Fitting an antibody Fv to a helical site on an archaeal histone-domain protein

This site poses a mixed chemical problem. Its helices expose phenylalanines and aliphatic side chains right beside aspartates and lysines, so a binder has to cover greasy surface without stranding the neighbouring charges away from water. The target is an archaeal protein annotated as a transcription factor CBF/NF-Y/archaeal histone domain-containing protein, and the sequence used may be just one domain of it. Every structure and binding effect here was computed from a model of the interface, and none was measured.

Target sequence: MPEIILSSQAERILREKGAKRVSKKGAKMFALAIQDFGSGIADFVVFIAKQAKKKTILKKDVESVVAQIEKKKQRFGLN

Starting Fv: VH: QVQLVQSGAEVRKPGASVKVSCKASGDGFSVHNLSWVRQAPGQGLEWMGGILPALGLTNYAQAFQGRVTITANESTSTAYMELSSLRSEDTAIYYCARRGFLKRFLAYWGAGTLVTVSS VL: DIQMTQSPSTLSASIGDRVTITCRASEGIKDNLAWYQQKPGKAPKLLIYKASTLQSGAPSRFSGSGSGTDFTLTISSLQPDDFATYYCQQSLEFPYTFGGGTKLEIK

Here is the predicted structure of the unmutated complex.
């Protein structure tokens, strides 16, 4: 799997959340996990745009998917 | 290891609906896309749609838009596919299939559910 | 939608033969290509993913090659267990689409 999310950027996220030390393998695994989950979401964003016969992903396409996620969170009390 | 256990064979008349279940064992039900794929007798494989259970995101192939509904129950690790307004052409084996971690390919398949639509 | 064209639709071969099945995508899919093996009455089974990576537990006589639009599944020495129908599938984008299948028969 090509590395799309850089492990250095994944390390930054961990440090912003309070991690003091991050191993190279830990940062790489977190980067892969972010990439995998984000890729799953991206599938829906791209599909919505394709169904509308668009060639460009617009802010509103991403916002549409975010709105669906937030609707589920409100219904089940998720934050 | 992921196992996908599907509900039993169904017989329906034209115009009715059918709901097929797919219970997952193992980790990752809520965070991985699960797809429904059907196969008519003697024919190939056709993707119907999918769901990402944790986020409630669904998508449907255009041929099934308006007739298919895919849902999931995270507490029971079970996905459902409901197909309405059934026709004889909907007679097929319906599979659930799920991708693995870091893979965009369908690594895990249920055994399939035969749905027969006949008068 | 990305169309997958698979050939041949039926292939007759003898045990020990080298067998080649081809798959062509209507547009570039890079290496987002999987091969599945399906035996009668059974679910498809992932055989090769990412065009050329052999799935764990699959026999080493199977290999995949290609990138972009043209892909090949090869069986180096056909065994009795290999008589089945084979499907290619693109996984670049939804809707996932499959080739029409290649039925591999004894003869």
């Amino acid at each position: 799997m090509p590395e799309i999310i850089l492990s250095s950027q994944a390390e930054r996220i961990l440090r912003e959340k309070g991690a003091k030390r991050v191993s190279k393998k830990g940062a790489k695994m977190f980067a892969l996990a972010i990439q995998d989950f984000g890729s799953g979401i991206a599938d829906f964003v791209v599909f919505i745009a394709k169904q509308a016969k668009k060639k460009t992903i617009l802010k509103k396409d991403v916002e549409s998917v975010v709105a669906q996620i937030e609707k589920k969170k409100q219904r089940f009390g998720l934050n | 290891q992921v196992q996908l256990v599907q509900s039993g064979a169904e017989v329906r008349k034209p115009g009715a609906s059918v709901k097929v279940s797919c219970k997952a064992s193992g980790d990752g039900f809520s965070v991985h896309n699960l797809s429904w794929v059907r196969q008519a007798p003697g024919q190939g494989l056709e993707w119907m749609g999918g769901i990402l259970p944790a986020l409630g995101l669904t998508n449907y192939a255009q041929a099934f838009q308006g007739r298919v509904t895919i849902t999931a129950n995270e507490s029971t690790s079970t996905a459902y596919m409901e197909l309405s307004s059934l026709r004889s052409e909907d007679t097929a084996i319906y599979y659930c299939a799920r991708r693995g971690f870091l893979k965009r390919f369908l690594a895990y398949w249920g055994a399939g559910t035969l749905v027969t639509v006949s008068s | 939608d990305i169309q997958m064209t698979q050939s041949p639709s039926t292939l007759s071969a003898s045990i020990g033969d080298r067998v080649t099945i081809t798959c062509r995508a209507s547009e570039g899919i890079k290496d987002n290509l999987a091969w599945y093996q399906q035996k009668p009455g059974k679910a498809p089974k992932l055989l090769i993913y990412k065009a050329s990576t052999l799935q764990s537990g699959a026999p080493s006589r199977f290999s995949g090659s290609g990138s972009g639009t043209d892909f090949t599944l090869t069986i180096s020495s056909l065994q009795p267990d290999d008589f089945a129908t084979y499907y290619c599938q693109q996984s670049l984008e939804f809707p996932y689409t499959f080739g029409g299948g290649t039925k591999l028969e004894i003869k």

Numbering runs sequentially along each chain, with no antibody numbering scheme. Binder residues carry VH or VL, and residues without a prefix belong to the target. Each variant was made from the best design up to that point, called the reference, and compared with it.

In the starting model, CDR-H2 covered the hydrophobic surface around F37, I41, F44 and I69. CDR-H3 ran from M29 past D36 to D43, while CDR-L3 met D43, F47 and K50.

According to the prediction, the VH L55T variant bound better than the starting design. This CDR-H2 leucine had rested against F37, I41 and I69, and threonine kept those partners. VH L52 also gained contact with G40 and I41, and VH A54 with F37, although the backbone of VH P53 lost its hydrogen bond to K72. The shorter side chain may have let the loop settle more closely onto the helix. This variant became the reference.

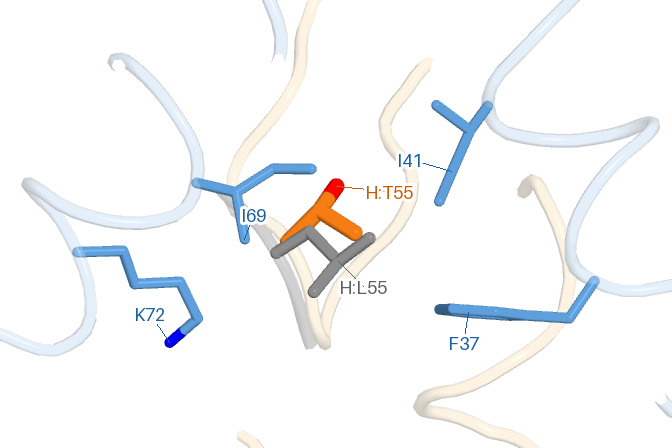
VH L55T beside F37, I41, I69 and K72, with the old side chain in gray, the new one in orange and target residues in blue. Only one of the repeated predictions is pictured each time, with dashes for its possible hydrogen bonds; the description keeps to bonds found in a majority of the models.

When VH T55S and VH F101P were introduced together, predicted binding weakened sharply. VH T55 had touched F37, I41 and I69, and VH F101 in CDR-H3 had covered M29, L32, A33 and D36. The variant could not be placed reliably, so its contacts are unknown. Serine lacks threonine's methyl group, and proline removes the aromatic ring while constraining the backbone, so either could have been responsible.

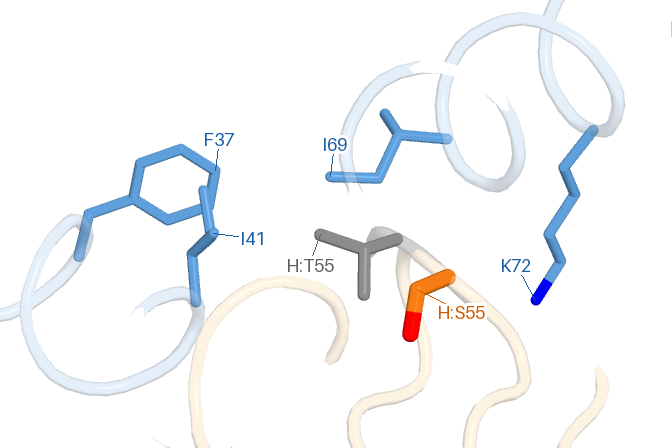
VH T55S with target residues F37, I41, I69 and K72.

For the pair VH G56S and VH F101R, the computed consequence was worse binding. In CDR-H2, serine formed a hydrogen bond to K72, which glycine had only grazed, and the VH P53 backbone bond to K72 returned. Arginine, however, merely brushed M29 and D36 and left L32 and A33. Losing the ring over this mostly nonpolar patch plausibly outweighed the polar gains, but neither mutation was tested alone.

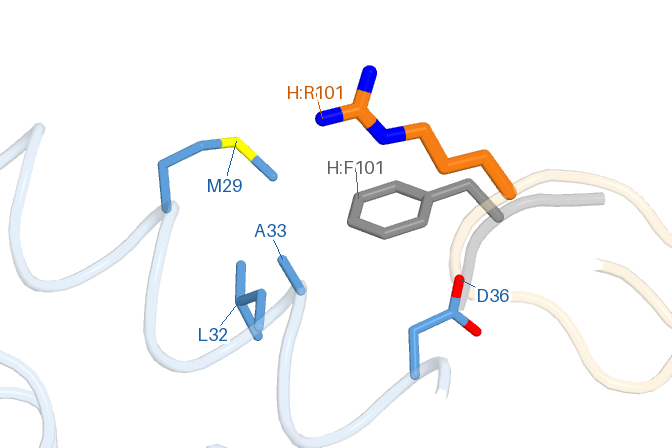
VH F101R with target residues M29, L32, A33 and D36.

The binding outlook for VH T55W with VH L57F was strongly negative in the model. In the reference, VH T55 lay against F37, I41 and I69, and its CDR-H2 neighbour VH L57 against F44, V65, Q68 and I69. No dependable arrangement emerged for the variant. Adding large rings at both positions probably overcrowded the loop's seat on the target, though their separate effects are unknown.

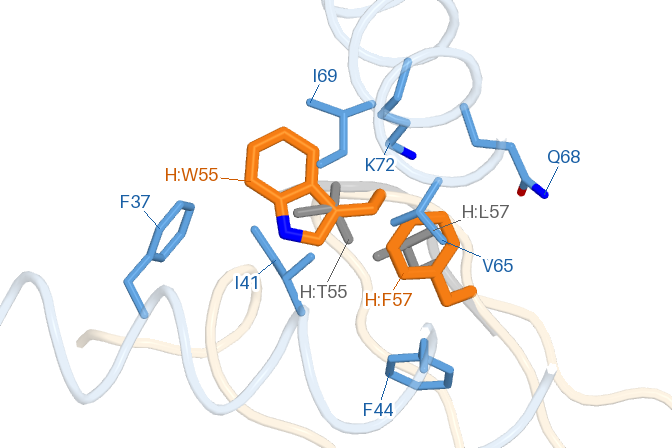
VH T55W and VH L57F with target residues F37, I41, F44, V65, Q68, I69 and K72.

The computational call for VH L52E was that binding went down. Leucine at this CDR-H2 position had covered F37, G40, I41 and F44, whereas glutamate kept only F44. VH A54 also came off F37, and VH T55 off I41. A carboxylate is costly to pull out of water, and this nonpolar patch offered no positive partner, which likely explains the retreat.

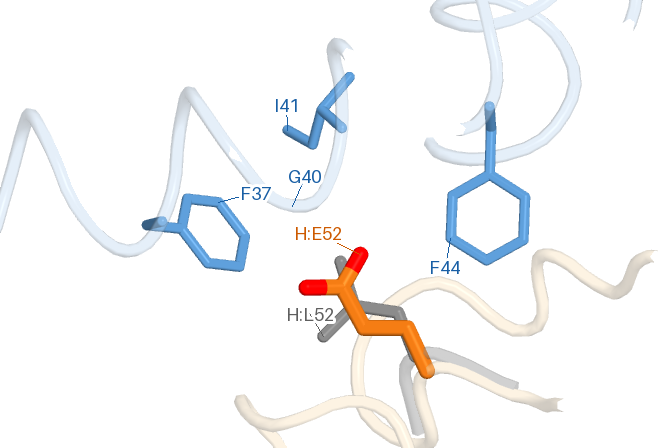
VH L52E with target residues F37, G40, I41 and F44.

In silico, the affinity of the VH R104S variant declined relative to the reference. The CDR-H3 arginine had formed a salt bridge with D43, while serine made no lasting contact with the target. VL Y96 picked up a hydrogen bond to D43, VL F94 reached F44, and the VH A54 backbone bonded to K72. These gains apparently did not replace a long, positive side chain facing the aspartate.

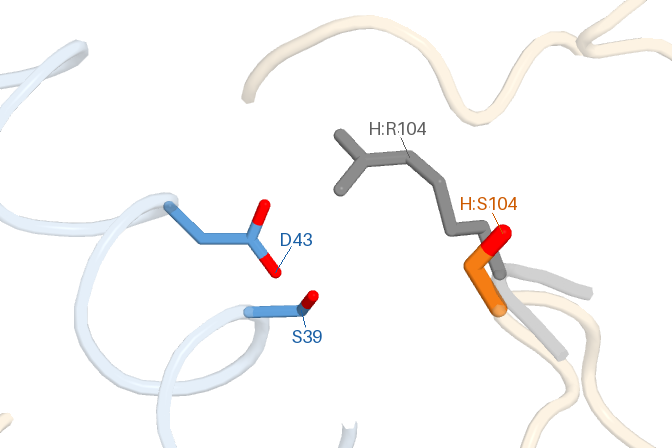
VH R104S with target residues S39 and D43.

The variant combining VH R99K and VL E93Y was predicted to bind better than the reference. In CDR-H3, the arginine had bridged to D36 in the starting model but only skimmed G40 in the reference, and lysine restored that salt bridge. In CDR-L3, glutamate had paired with K50, whereas tyrosine lay against V46 and K50, whose hydrocarbon stem can suit an aromatic ring.

The surroundings shifted too. VL E27 replaced VL D1 as a charge partner for K50, VL F94 reached F44, and VL Y96 hydrogen-bonded to D43. VH N59 left F44, and the VH E74 salt bridge to K72 disappeared. The gain cannot be assigned to either mutation alone, and both were carried into the new reference.

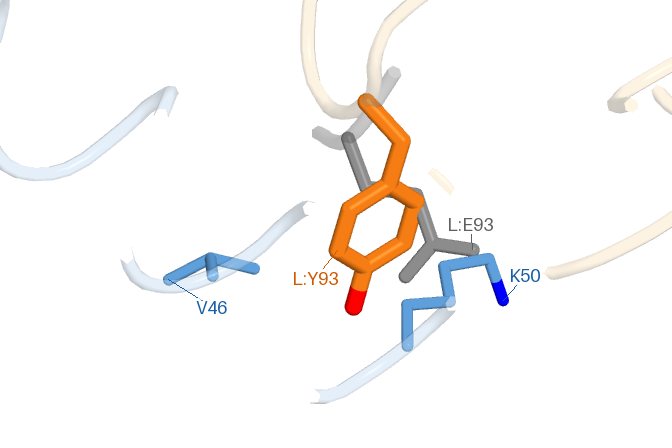
VL E93Y with target residues V46 and K50.

With VL Y96K introduced, predicted binding stayed about the same. The CDR-L3 tyrosine's hydrogen bond to D43 became a lysine salt bridge. Since VH R104 already paired with that aspartate, another positive charge may have added little. The reference kept its tyrosine.

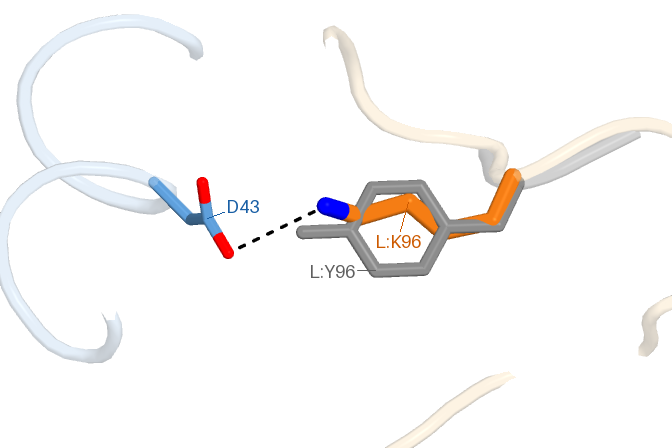
VL Y96K with target residue D43.

VH L52A had a large computed consequence: binding became much worse. Leucine had covered F37, G40 and I41, but alanine made only a glancing contact with F44, and VH T55 lost F37. Glycine leaves a low spot on a helix surface, and a lone methyl group was presumably too short to fill the one at G40.

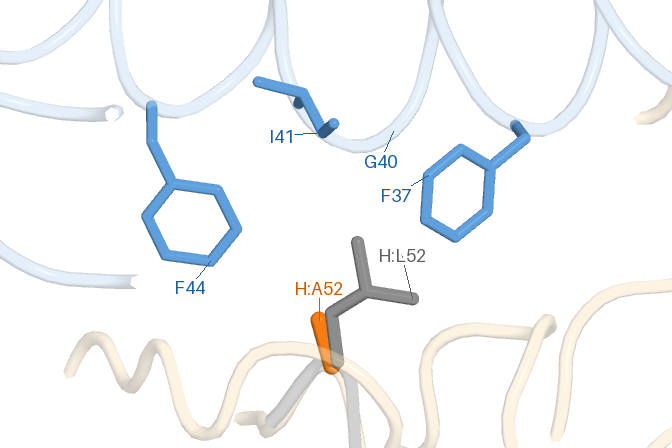
VH L52A with target residues F37, G40, I41 and F44.

For VH K99I, the modelled binding outlook was negative. Lysine's salt bridge to D36 went, and isoleucine found no stable partner. New links from VH N33 to D43, and from VH E74 and the VH P53 backbone to K72, evidently did not compensate. The lost charge pair may have contributed, as may a poor fit of the branched, wholly nonpolar side chain.

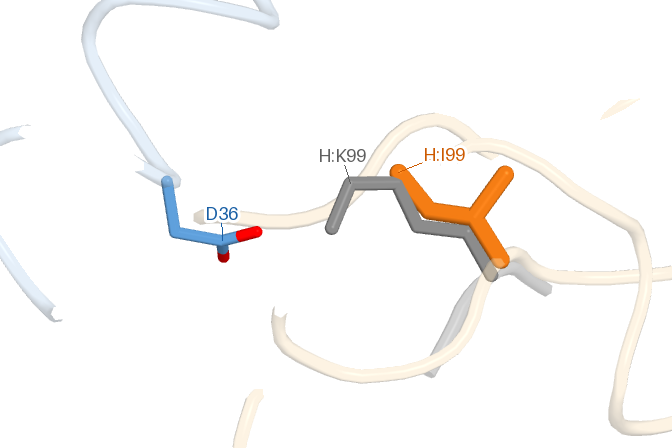
VH K99I with target residue D36.

The model's call for VH L57M was weaker binding. Methionine retained leucine's contacts with F44, V65 and Q68 but missed I69. VH T55 also slipped off F37 and I41, while VH E74 regained K72. Methionine is hydrophobic but unbranched and more flexible, so leucine's shape probably helped seat this part of CDR-H2.

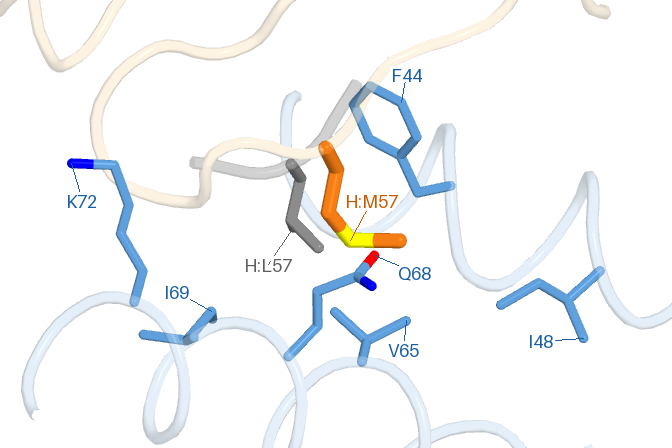
VH L57M with target residues F44, I48, V65, Q68, I69 and K72.

The computed affinity of VL F94M fell below that of the reference. The CDR-L3 phenylalanine had spanned D43, F44 and F47, and methionine lost F47. Elsewhere, VH T55 left F37, VH F101 left L32 and VL E27 left K50, against gains by VH N33, VH N59 and VH E74. A broad ring seems better suited than a thin chain to reaching both target phenylalanines.

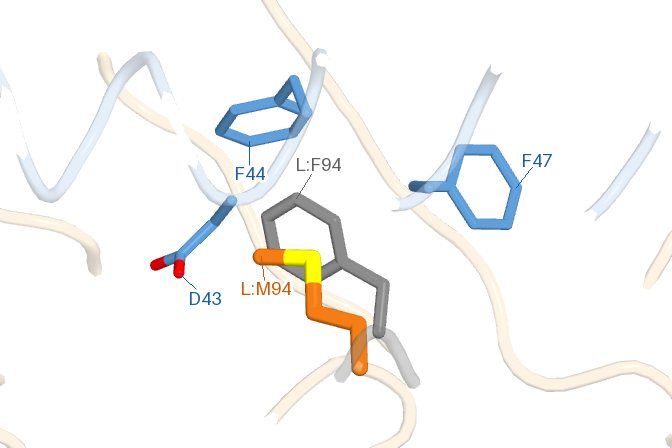
VL F94M with target residues D43, F44 and F47.

According to the prediction, VH L52M together with VL F94H bound worse than the reference. Methionine kept leucine's contacts with F37, G40 and I41 and added F44, while histidine kept D43 and F47 but lost F44. VH N33 gained contacts with G40, D43 and F44, yet VH A54 and VH T55 left F37, and VL E27 left K50. The smaller, more polar ring or the shifted CDR-H2 could each explain the decline.

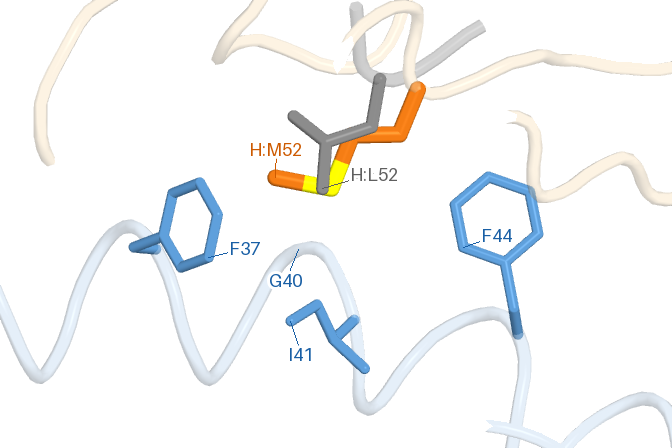
VH L52M with target residues F37, G40, I41 and F44.

Introducing VH V31I left predicted binding essentially unchanged. Valine and isoleucine at this CDR-H1 position both touched F37, so the extra carbon seems to have found nothing further to cover. Valine stayed in the reference.

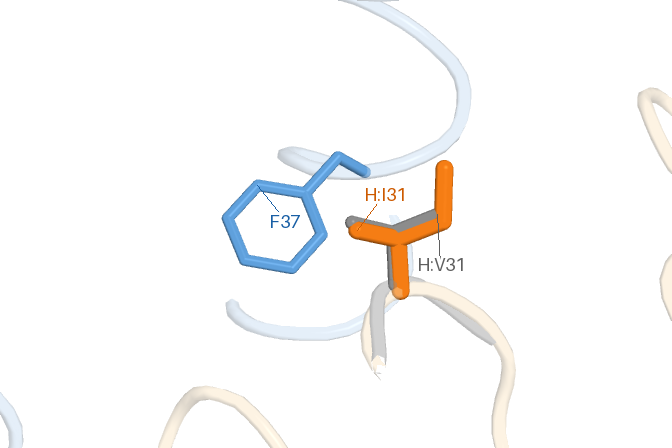
VH V31I with target residue F37.

In the case of VH K99Y, computed binding held about level. The salt bridge to D36 vanished and tyrosine only brushed D43, but VH R104 now lay against S39 and hydrogen-bonded to its backbone. That adjustment may have offset the loss. The bridge was therefore replaceable, and its absence alone does not explain the isoleucine result. Lysine was retained.

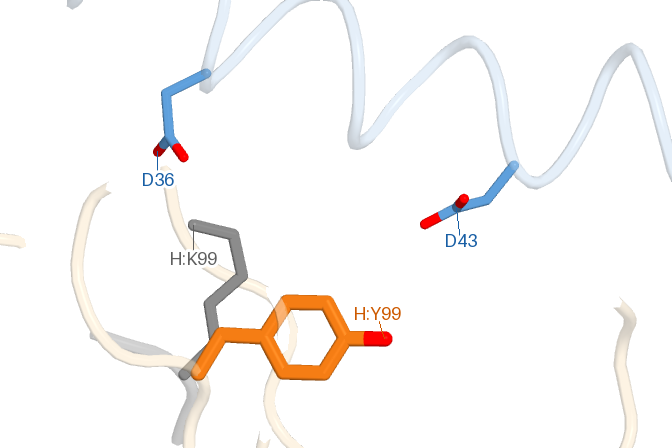
VH K99Y with target residues D36 and D43.

The predicted outlook for VH L57Y was far poorer binding. Leucine had nestled among F44, V65, Q68 and I69, but with tyrosine the model found no trustworthy placement. The ring was probably too bulky here, which would also fit the earlier variant containing VH L57F.

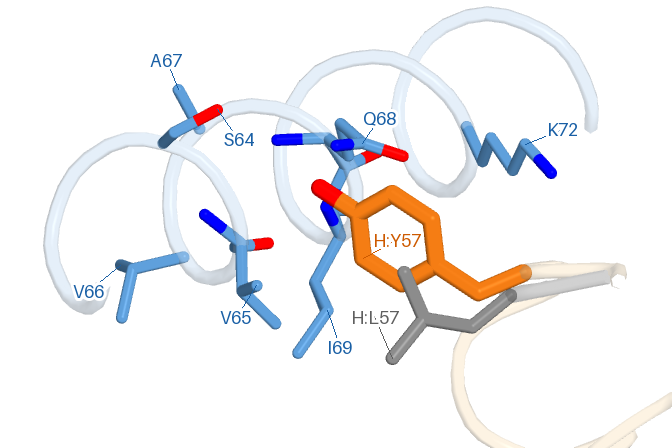
VH L57Y laid onto the earlier design's pose, with target residues S64, V65, V66, A67, Q68, I69 and K72.

For VH T58S with VL Y93P, the computational call was reduced binding. Threonine and serine in CDR-H2 both barely reached F44. Proline lost tyrosine's contact with V46 and only grazed K50. VL E27 also left K50, VH F101 left L32 and VH L102 left M1, while VH N59 and VH E74 regained contacts. Proline looks the likelier cause, although the pair does not prove it.

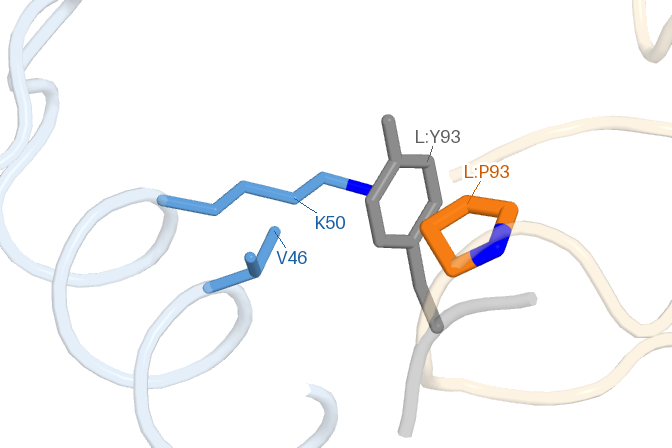
VL Y93P with target residues V46 and K50.

In silico, the VL F94L variant's affinity dropped relative to the reference. Leucine kept D43 and F47 but missed F44, and VL Y96 lost its hydrogen bond to D43. VH N59 moved onto F44 and VH E74 paired with K72 without making up the difference. Like methionine and histidine, leucine reached only one of the target's neighbouring rings, which suggests that spanning both mattered.

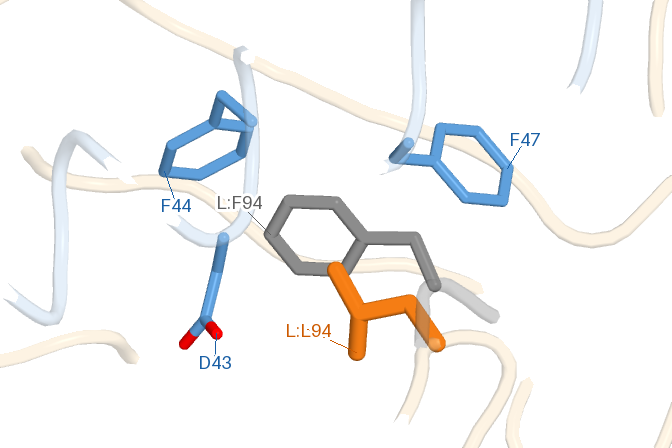
VL F94L with target residues D43, F44 and F47.

The best design overall carried VH L55T, VH R99K and VL E93Y. It was predicted to bind far better than the start, with moderate confidence in the modelled interface.

Final Fv: VH: QVQLVQSGAEVRKPGASVKVSCKASGDGFSVHNLSWVRQAPGQGLEWMGGILPATGLTNYAQAFQGRVTITANESTSTAYMELSSLRSEDTAIYYCARKGFLKRFLAYWGAGTLVTVSS VL: DIQMTQSPSTLSASIGDRVTITCRASEGIKDNLAWYQQKPGKAPKLLIYKASTLQSGAPSRFSGSGSGTDFTLTISSLQPDDFATYYCQQSLYFPYTFGGGTKLEIK

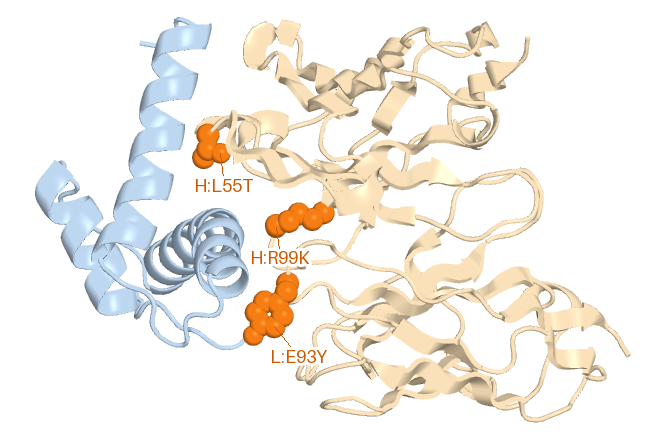
The whole final complex, with the target in pale blue, the binder in pale orange and side chains that differ from the start as orange spheres.

For this target, the predictions favor a closely fitted hydrophobic centre: leucine at VH 52 over F37, G40 and I41, compact threonine at VH 55, and leucine at VH 57 against F44, V65, Q68 and I69. They favor phenylalanine at VL 94 across F44 and F47. With less certainty, because the evidence came from paired mutations, they also favor phenylalanine at VH 101 over M29, L32 and A33, and tyrosine at VL 93 against V46 and K50.

On the acidic side, they favor arginine at VH 104 facing D43. Lysine and tyrosine did about equally well at both VH 99 and VL 96, as did valine and isoleucine at VH 31. They argue against a negative charge or a very small side chain at VH 52, aromatic bulk or methionine at VH 57, isoleucine at VH 99, and giving up hydrophobic coverage for polar contacts with K72.